# Tuning a minibinder against an HTH arsR-type domain-containing protein

The target is an HTH arsR-type domain-containing protein from Verrucomicrobiota, or possibly one domain of it.

Target sequence: MIDFDQIDKTIHEKARLSIMTLLASRGEWSFQEMKAELGMSDGNLITHLRTLTAAEFVKEDRDESGNRPRTTYKLTAAGKKAFKNYIDLLESIVKSIKPDA

Starting minibinder: IKLEDLNRALSDIKEFKEGLKAAQENGASHAETRRVYKLELKIADEFDSIPGKYQAMSDEEREQNLKQLEIEAAAEAAQ

Folding the sequences together gives this model.
């Protein structure tokens, strides 16, 4: 039985998936860096970051050591685990449809 | 659903896992970062296409599709 309901709908949204993939690849990103890379509006990116933060997958980290205070985002431990589980689940679903060789 | 679509999805997932690991270990360039998340978006699109096709099928169509996939897999193995 293929169970698509197990797919995490917070992660399985293209904007949020893109954000989590960036954070997984490099560890931390500023708001402006993510906005520039993803080509998102301020409001759209803010909304998705709030959703990911509310899900506890992402956390804000504030660095005030430079000339200007800098806010970055990174995956939490829960976010890293959820992202890995999402990828593994997608792989498992595709394998379940494919006949054994 | 075609066997080539399933094989492509699995290959893309493997490539994504390898690319993500490399980016984490070596520090990601802009180009490598872009490649990795674009590949993940491609995987999501492939996945949305597969469940949509599967959900749209009747039970008879799913049975016929499975038979066709088995024929394709046997042909692939014979090469």
């Amino acid at each position: 039985m293929i169970d698509f309901d197990q797919i995490d709908k917070t992660i399985h949204e293209k904007a949020r998936l893109s954000i989590m993939t960036l954070l997984a690849s490099r560890g931390e990103w500023s708001f402006q860096e993510m906005k520039a890379e993803l080509g998102m509006s301020d409001g759209n990116l803010i909304t998705h970051l709030r959703t990911l933060t509310a899900a506890e997958f992402v956390k804000e980290d504030r660095d005030e050591s430079g000339n200007r205070p800098r806010t970055t985002y990174k995956l939490t431990a829960a976010g890293k685990k959820a992202f890995k589980n999402y990828i593994d689940l997608l792989e498992s679903i595709v394998k379940s449809i494919k006949p054994d060789a | 659903i075609k066997l080539e679509d399933l094989n492509r999805a699995l290959s893309d997932i493997k490539e994504f896992k390898e690319g993500l690991k490399a980016a984490q270990e070596n520090g990601a360039s802009h180009a490598e970062t872009r490649r990795v998340y674009k590949l993940e978006l491609k995987i999501a699109d492939e996945f949305d296409s597969i469940p949509g096709k599967y959900q749209a099928m009747s039970d008879e169509e799913r049975e016929q599709n499975l038979k066709q996939l088995e024929i394709e897999a046997a042909a692939e193995a014979a090469q």

None of these binders has been made or tested, and all structures and binding effects are computed predictions.

## Along the binder's first two helices

The first mutant has glutamine in place of His30, on the binder's second helix. Versus the starting design, our incumbent, it is predicted to be about as good a binder. Histidine only grazes the target's Glu37, and so does glutamine, leaving little to gain or lose. His30 stays.

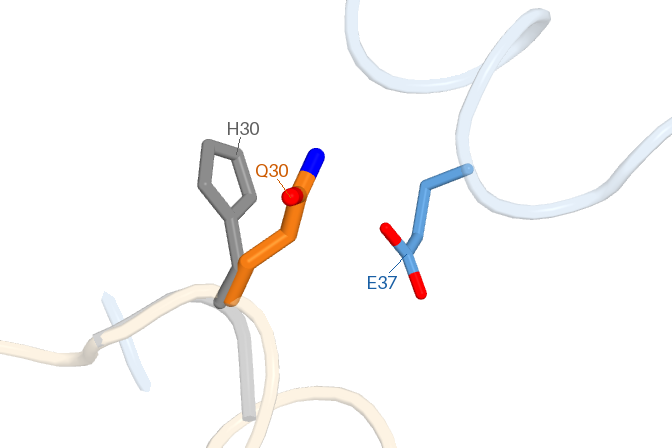
Glutamine (orange) in place of the binder's His30 (gray), with the target's Glu37 in blue. Throughout, dashed lines are the polar contacts of just the one model drawn; the text follows the consensus of the predictions, so the two can differ.

Next comes asparagine in place of Glu40, further along that helix. The predicted result is a neutral change. Both side chains rest against the target's Leu17, and asparagine adds a hydrogen bond to its Thr21. A polar group must give up water to form such a bond, which may be why it brings no clear benefit. Glu40 stays.

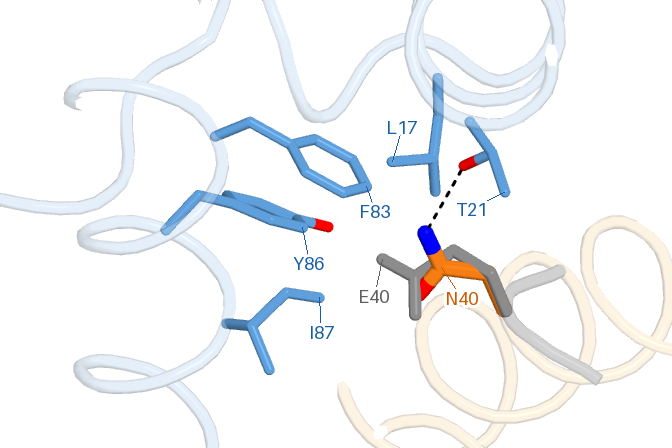
Asparagine in place of Glu40, with target residues Leu17, Thr21, Phe83, Tyr86 and Ile87.

A double mutant on the first helix has phenylalanine in place of Leu3 and methionine in place of Lys17. According to the prediction, it binds far worse than the incumbent. In the incumbent, Leu3 leans on the target's Lys98, while Lys17 lies against target Ile87 and forms salt bridges with Asp88 and Glu91. The mutant cannot be placed reliably on the target, so its contacts are unknown. Uncharged methionine cannot keep those salt bridges, which is a plausible cause, but the bulkier phenylalanine could also be responsible. Neither mutation is kept.

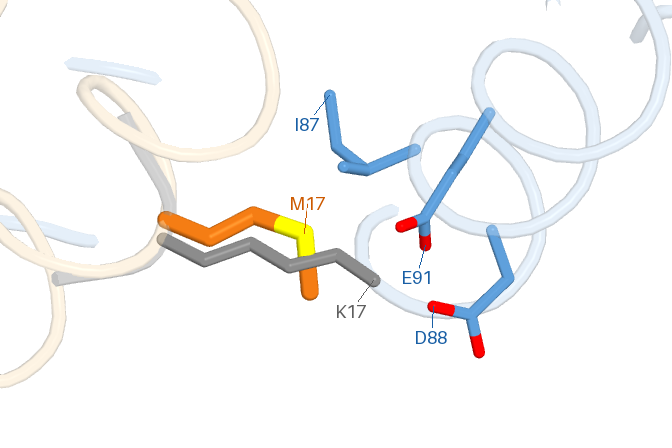
Methionine in place of Lys17, with target residues Ile87, Asp88 and Glu91.

Valine in place of Ile50 trims a carbon from a side chain on the second helix. Versus the incumbent, this mutant is expected to be the weaker binder. Isoleucine just brushes the target's Ile97, whereas valine sits against its Ile93. Elsewhere, the binder's Tyr37 loses a hydrogen bond to target Glu37, and its Phe47 loses touch with target Ile7. The small trim seems to reseat the helix at a cost to other contacts, and Ile50 is retained.

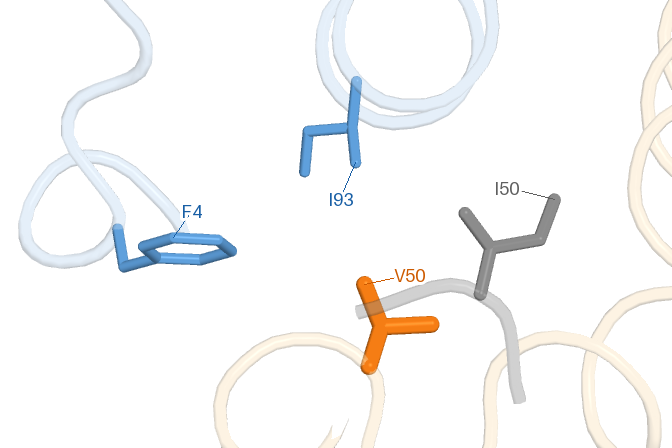
Valine in place of Ile50, with the old binder laid onto the new pose and target residues Phe4 and Ile93.

For glutamate in place of Asp45, also on the second helix, the computed verdict is little change. Aspartate forms a salt bridge with the target's Lys14, while the longer glutamate finds no lasting partner despite carrying the same charge. This suggests that the bridge contributes little. The incumbent stands.

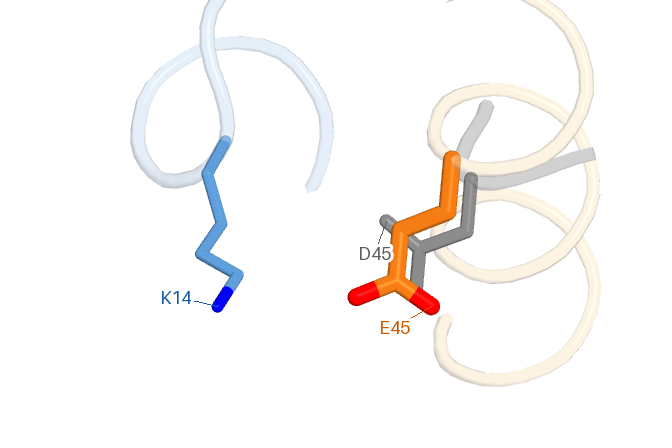
Glutamate in place of Asp45, with the target's Lys14.

With tyrosine in place of Ile13, on the first helix, the design is predicted to bind worse than the incumbent. Isoleucine rests on the target's Glu91. Tyrosine keeps that contact, reaches target Ile87 and Leu90, and hydrogen-bonds to the Ile87 backbone. Earlier in the helix, however, the binder's Leu3 and Asn7 let go of target Lys98 and its Leu6 leaves target Val94, with Leu3 and Leu6 picking up target Pro99. Making room for the ring may cost more than its new contacts repay. Ile13 stays.

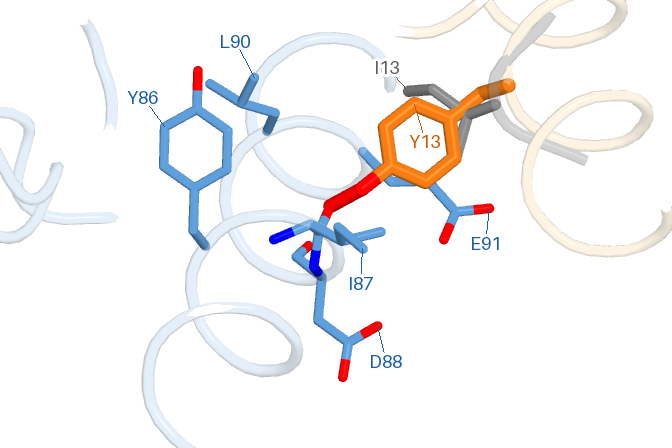
Tyrosine in place of Ile13, with target residues Tyr86, Ile87, Asp88, Leu90 and Glu91.

## The target's tail and the patch around its Leu17

The next mutant has alanine in place of Glu70, on the binder's third helix. Versus the incumbent, it is modelled as a roughly equal binder. Glutamate lies against the target's Pro99, which the short alanine hardly reaches, so that contact appears dispensable. The mutation is not carried forward.

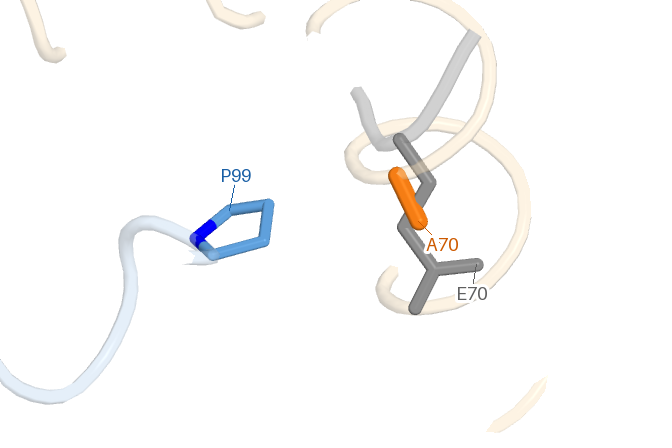
Alanine in place of Glu70, with the target's Pro99.

Tyrosine in place of Ile1 alters the loop at the very start of the binder. In sum, the prediction is neutral. Isoleucine has no settled contact, whereas tyrosine meets the target's Ile97. The binder's Tyr54 also gains that partner, and its Leu66 reaches target Pro99. The contacts do not explain why these additions bring no benefit. Ile1 remains.

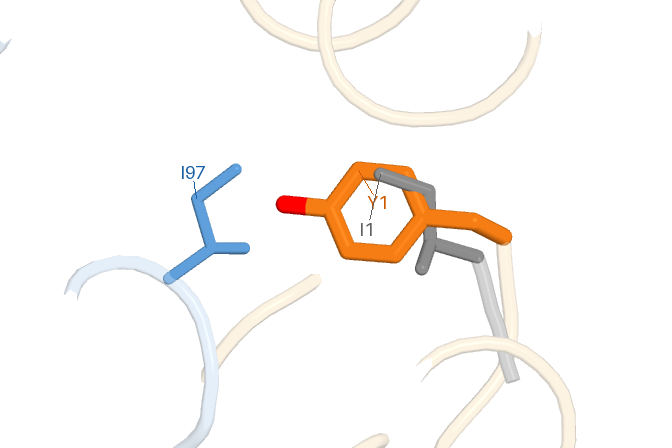
Tyrosine in place of Ile1, with the target's Ile97.

Back on the second helix, a mutant carries leucine in place of Glu40. According to the prediction, it binds better than the incumbent. Glutamate touches the target's Leu17, but leucine extends that contact to Phe83 and Ile87, and the binder's Tyr37 gains target Ser18. Leucine's partners are all hydrophobic, so it probably covers them without the cost of burying a polar group. That would also explain why asparagine, uncharged but still polar, makes no difference. This mutant becomes the incumbent.

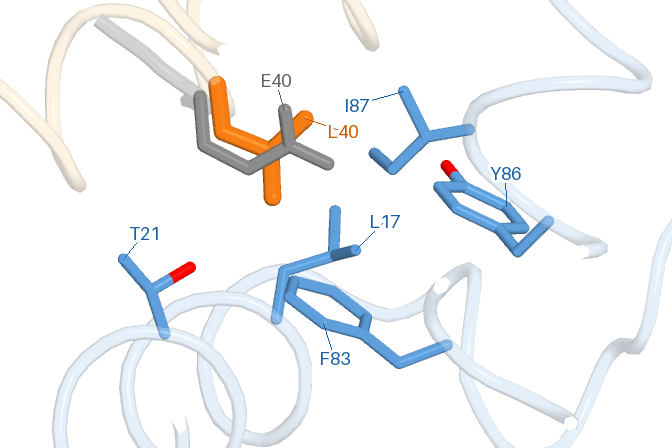
Leucine in place of Glu40, with target residues Leu17, Thr21, Phe83, Tyr86 and Ile87.

On that background comes tyrosine in place of Glu70. Versus the new incumbent, the mutant is expected to bind about equally well. Where glutamate rests on the target's Pro99, the ring only skims Pro99 and Asp100. With small, acidic and aromatic side chains all faring alike, this third-helix position looks tolerant. Glu70 stays.

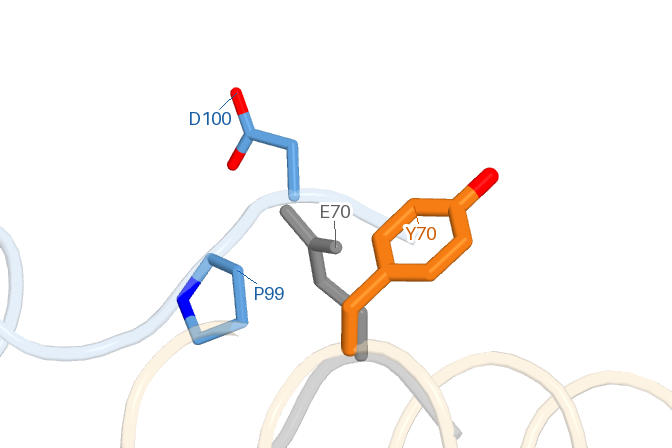
Tyrosine in place of Glu70, with target residues Pro99 and Asp100.

## The second helix, from target Trp29 to Phe4

Another double mutant combines isoleucine in place of Thr33 with tyrosine in place of Phe47. The predicted result is a large improvement. Threonine contacts the target's Trp29, and the larger, nonpolar isoleucine also reaches its Leu22 and Ser25. Tyrosine keeps phenylalanine's contacts with target Phe4, Ile7, Leu90 and Ile93, drops Val94, and adds a hydrogen bond to the Phe4 backbone.

Around them, the binder's His30, Val36 and Ile50 gain target Trp29, Thr21 and Phe4 respectively, while its first helix loses some contact with target Leu90 and Val94. Fuller hydrophobic packing and a hydroxyl with a backbone partner could both help, but neither mutation is tried alone, so the credit cannot be divided. Both join Leu40 in the incumbent.

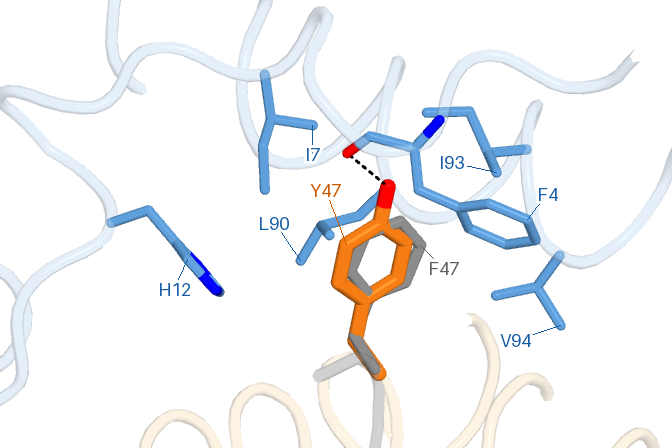
Tyrosine in place of Phe47, with target residues Phe4, Ile7, His12, Leu90, Ile93 and Val94.

With phenylalanine in place of Leu41, the design is computed to bind worse than the incumbent. Leucine lies against the target's Lys14 and Leu17, and the ring trades Leu17 for Ser18. The first helix recovers its contacts with target Leu90 and Val94, but the binder's Phe16 and Val36 come away from target Thr21, and its Tyr47 loses the backbone hydrogen bond. The rigid ring may be too bulky to let its neighbours settle. Leu41 is retained.

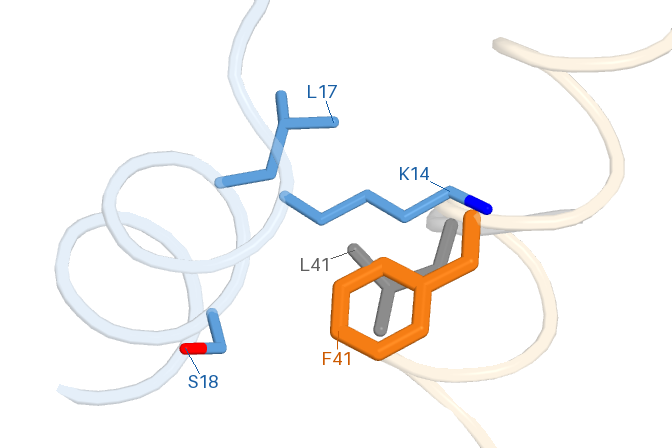
Phenylalanine in place of Leu41, with target residues Lys14, Leu17 and Ser18.

Toward the end of the helix, a mutant has valine in place of Gln55. Versus the incumbent, it is predicted to be the weaker binder. Valine presses against the target's Phe4, which glutamine scarcely meets. Meanwhile the start of the binder rearranges: Leu3, Leu6 and Asn7 all lose target Lys98, as Ile1 hydrogen-bonds to target Asp100 and Leu3 moves to target Pro99. That exchange may be unfavorable, and valine also tends to suit helices less well than glutamine. Gln55 stays.

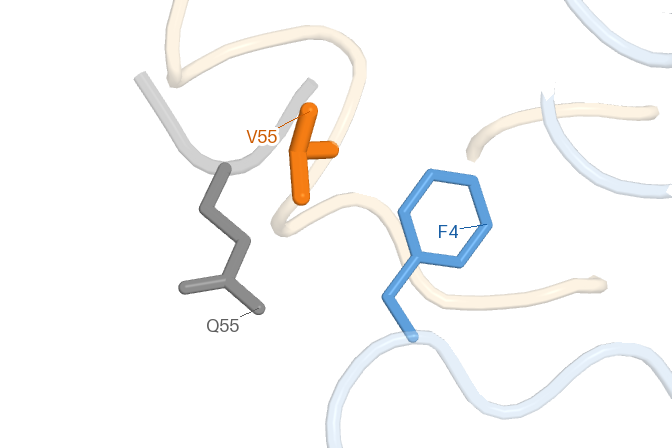
Valine in place of Gln55, with the old binder laid onto the new pose and the target's Phe4.

## Around the target's Glu91, Phe4 and Glu37

For glutamate in place of Ile13, on the first helix, the prediction is a large setback. No trustworthy bound arrangement emerges, so there are no new contacts to inspect. Isoleucine sits against the target's Glu91, and glutamate would probably put like charges together while removing a hydrophobic surface. Taken with the tyrosine mutant, this suggests a preference for a nonpolar side chain of moderate size. The incumbent is unchanged.

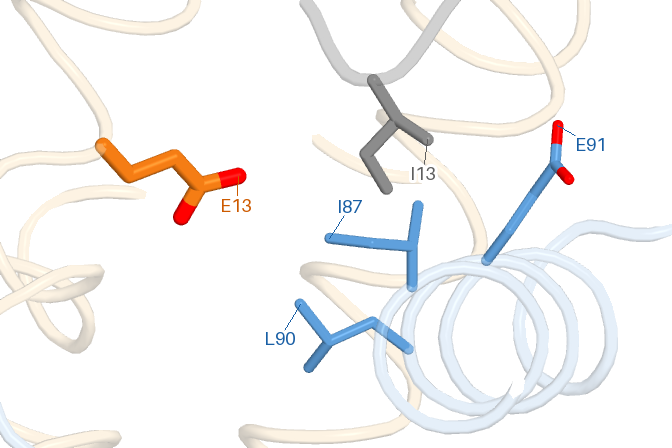
Glutamate in place of Ile13, with the mutant laid onto the earlier design's pose and target residues Ile87, Leu90 and Glu91.

Alanine in place of Pro51 changes a residue within the second helix. According to the prediction, this mutant binds better than the incumbent. Both residues touch the target's Phe4, and the gains appear on the first helix, where the binder's Leu6, Leu10 and Ile13 pick up target Val94, Glu91 and Leu90 respectively. Proline lacks the backbone NH that a regular helix uses for hydrogen bonding, so alanine may relieve a distortion and help both helices fit. Ala51 is carried forward.

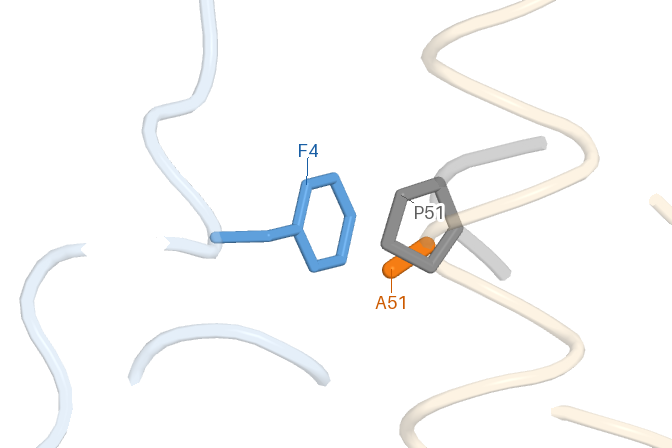
Alanine in place of Pro51, with the target's Phe4.

On the same helix, a mutant pairs methionine in place of Arg34 with threonine in place of Ala44. Versus the incumbent, it is expected to be the weaker binder. Arginine's salt bridge with the target's Glu37 becomes a simple packing contact. Alanine lightly brushes target His12, Lys14 and Leu17, whereas threonine presses on His12 and Leu17.

The binder's His30 also shifts from target Trp29 to Glu37, its Gln24 and Ile33 lose their packing against target Ser25 and Leu22 respectively, and its Ile1 gains target Ile97. The missing salt bridge, crowding by threonine, or both could be to blame. Neither mutation is kept.

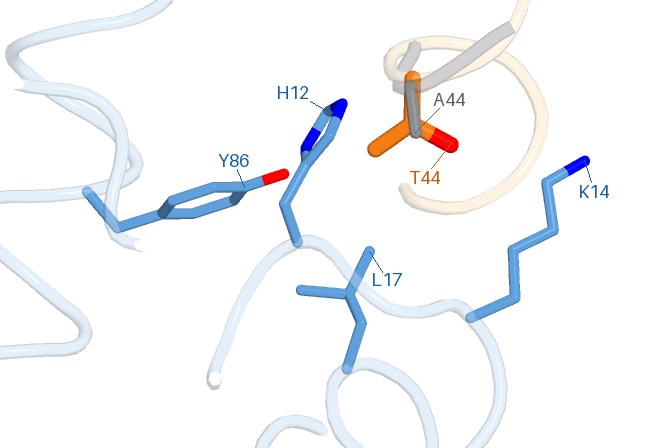
Threonine in place of Ala44, with target residues His12, Lys14, Leu17 and Tyr86.

## The whole interface

The best design of the series has isoleucine in place of Thr33, leucine in place of Glu40, tyrosine in place of Phe47 and alanine in place of Pro51. It is predicted to bind far better than the starting design.

Final sequence: IKLEDLNRALSDIKEFKEGLKAAQENGASHAEIRRVYKLLLKIADEYDSIAGKYQAMSDEEREQNLKQLEIEAAAEAAQ

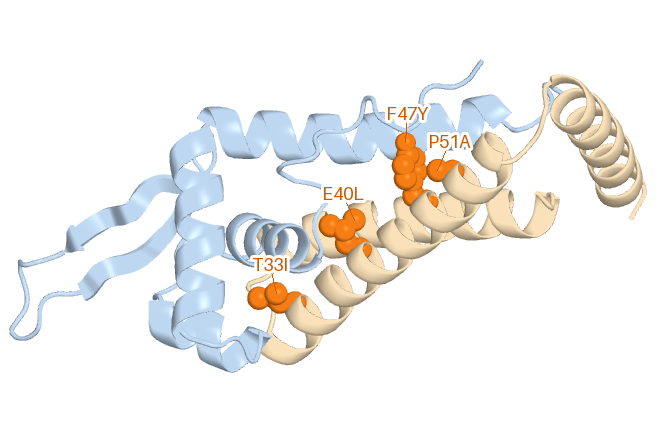
The final complex, with the target in pale blue, the binder in pale orange and the side chains that differ from the start as orange spheres.

On the binder's second helix, the predictions favor hydrophobic side chains matched to the target's nonpolar patches. Leucine at position 40 covers target Leu17, Phe83 and Ile87. Isoleucine at 33 and tyrosine at 47 are favored as a pair, the former beside target Leu22 and Trp29, the latter among target Phe4, Ile7, Leu90 and Ile93 with a hydrogen bond to the backbone. Helix-friendly alanine is preferred to proline at 51. The binder's Tyr37 makes broad contact from target Ser18 to Leu38, though no mutant probes it.

On the first helix, the predictions favor keeping isoleucine at 13. Less directly, they support a positive charge at 17 facing target Asp88 and Glu91, and the hold of the binder's Leu3, Leu6 and Asn7 on target Lys98. The case for the second helix's Arg34, opposite target Glu37, is similarly indirect. Binder positions 1, 30, 45 and 70 tolerate the replacements tried.

The changes to avoid, by these predictions, are a negative charge at 13, aromatic rings at 13 or 41, and valine at 50 or 55. Several of these make new local contacts while disturbing others further away, so each side chain is best judged by its modelled effect on the whole interface.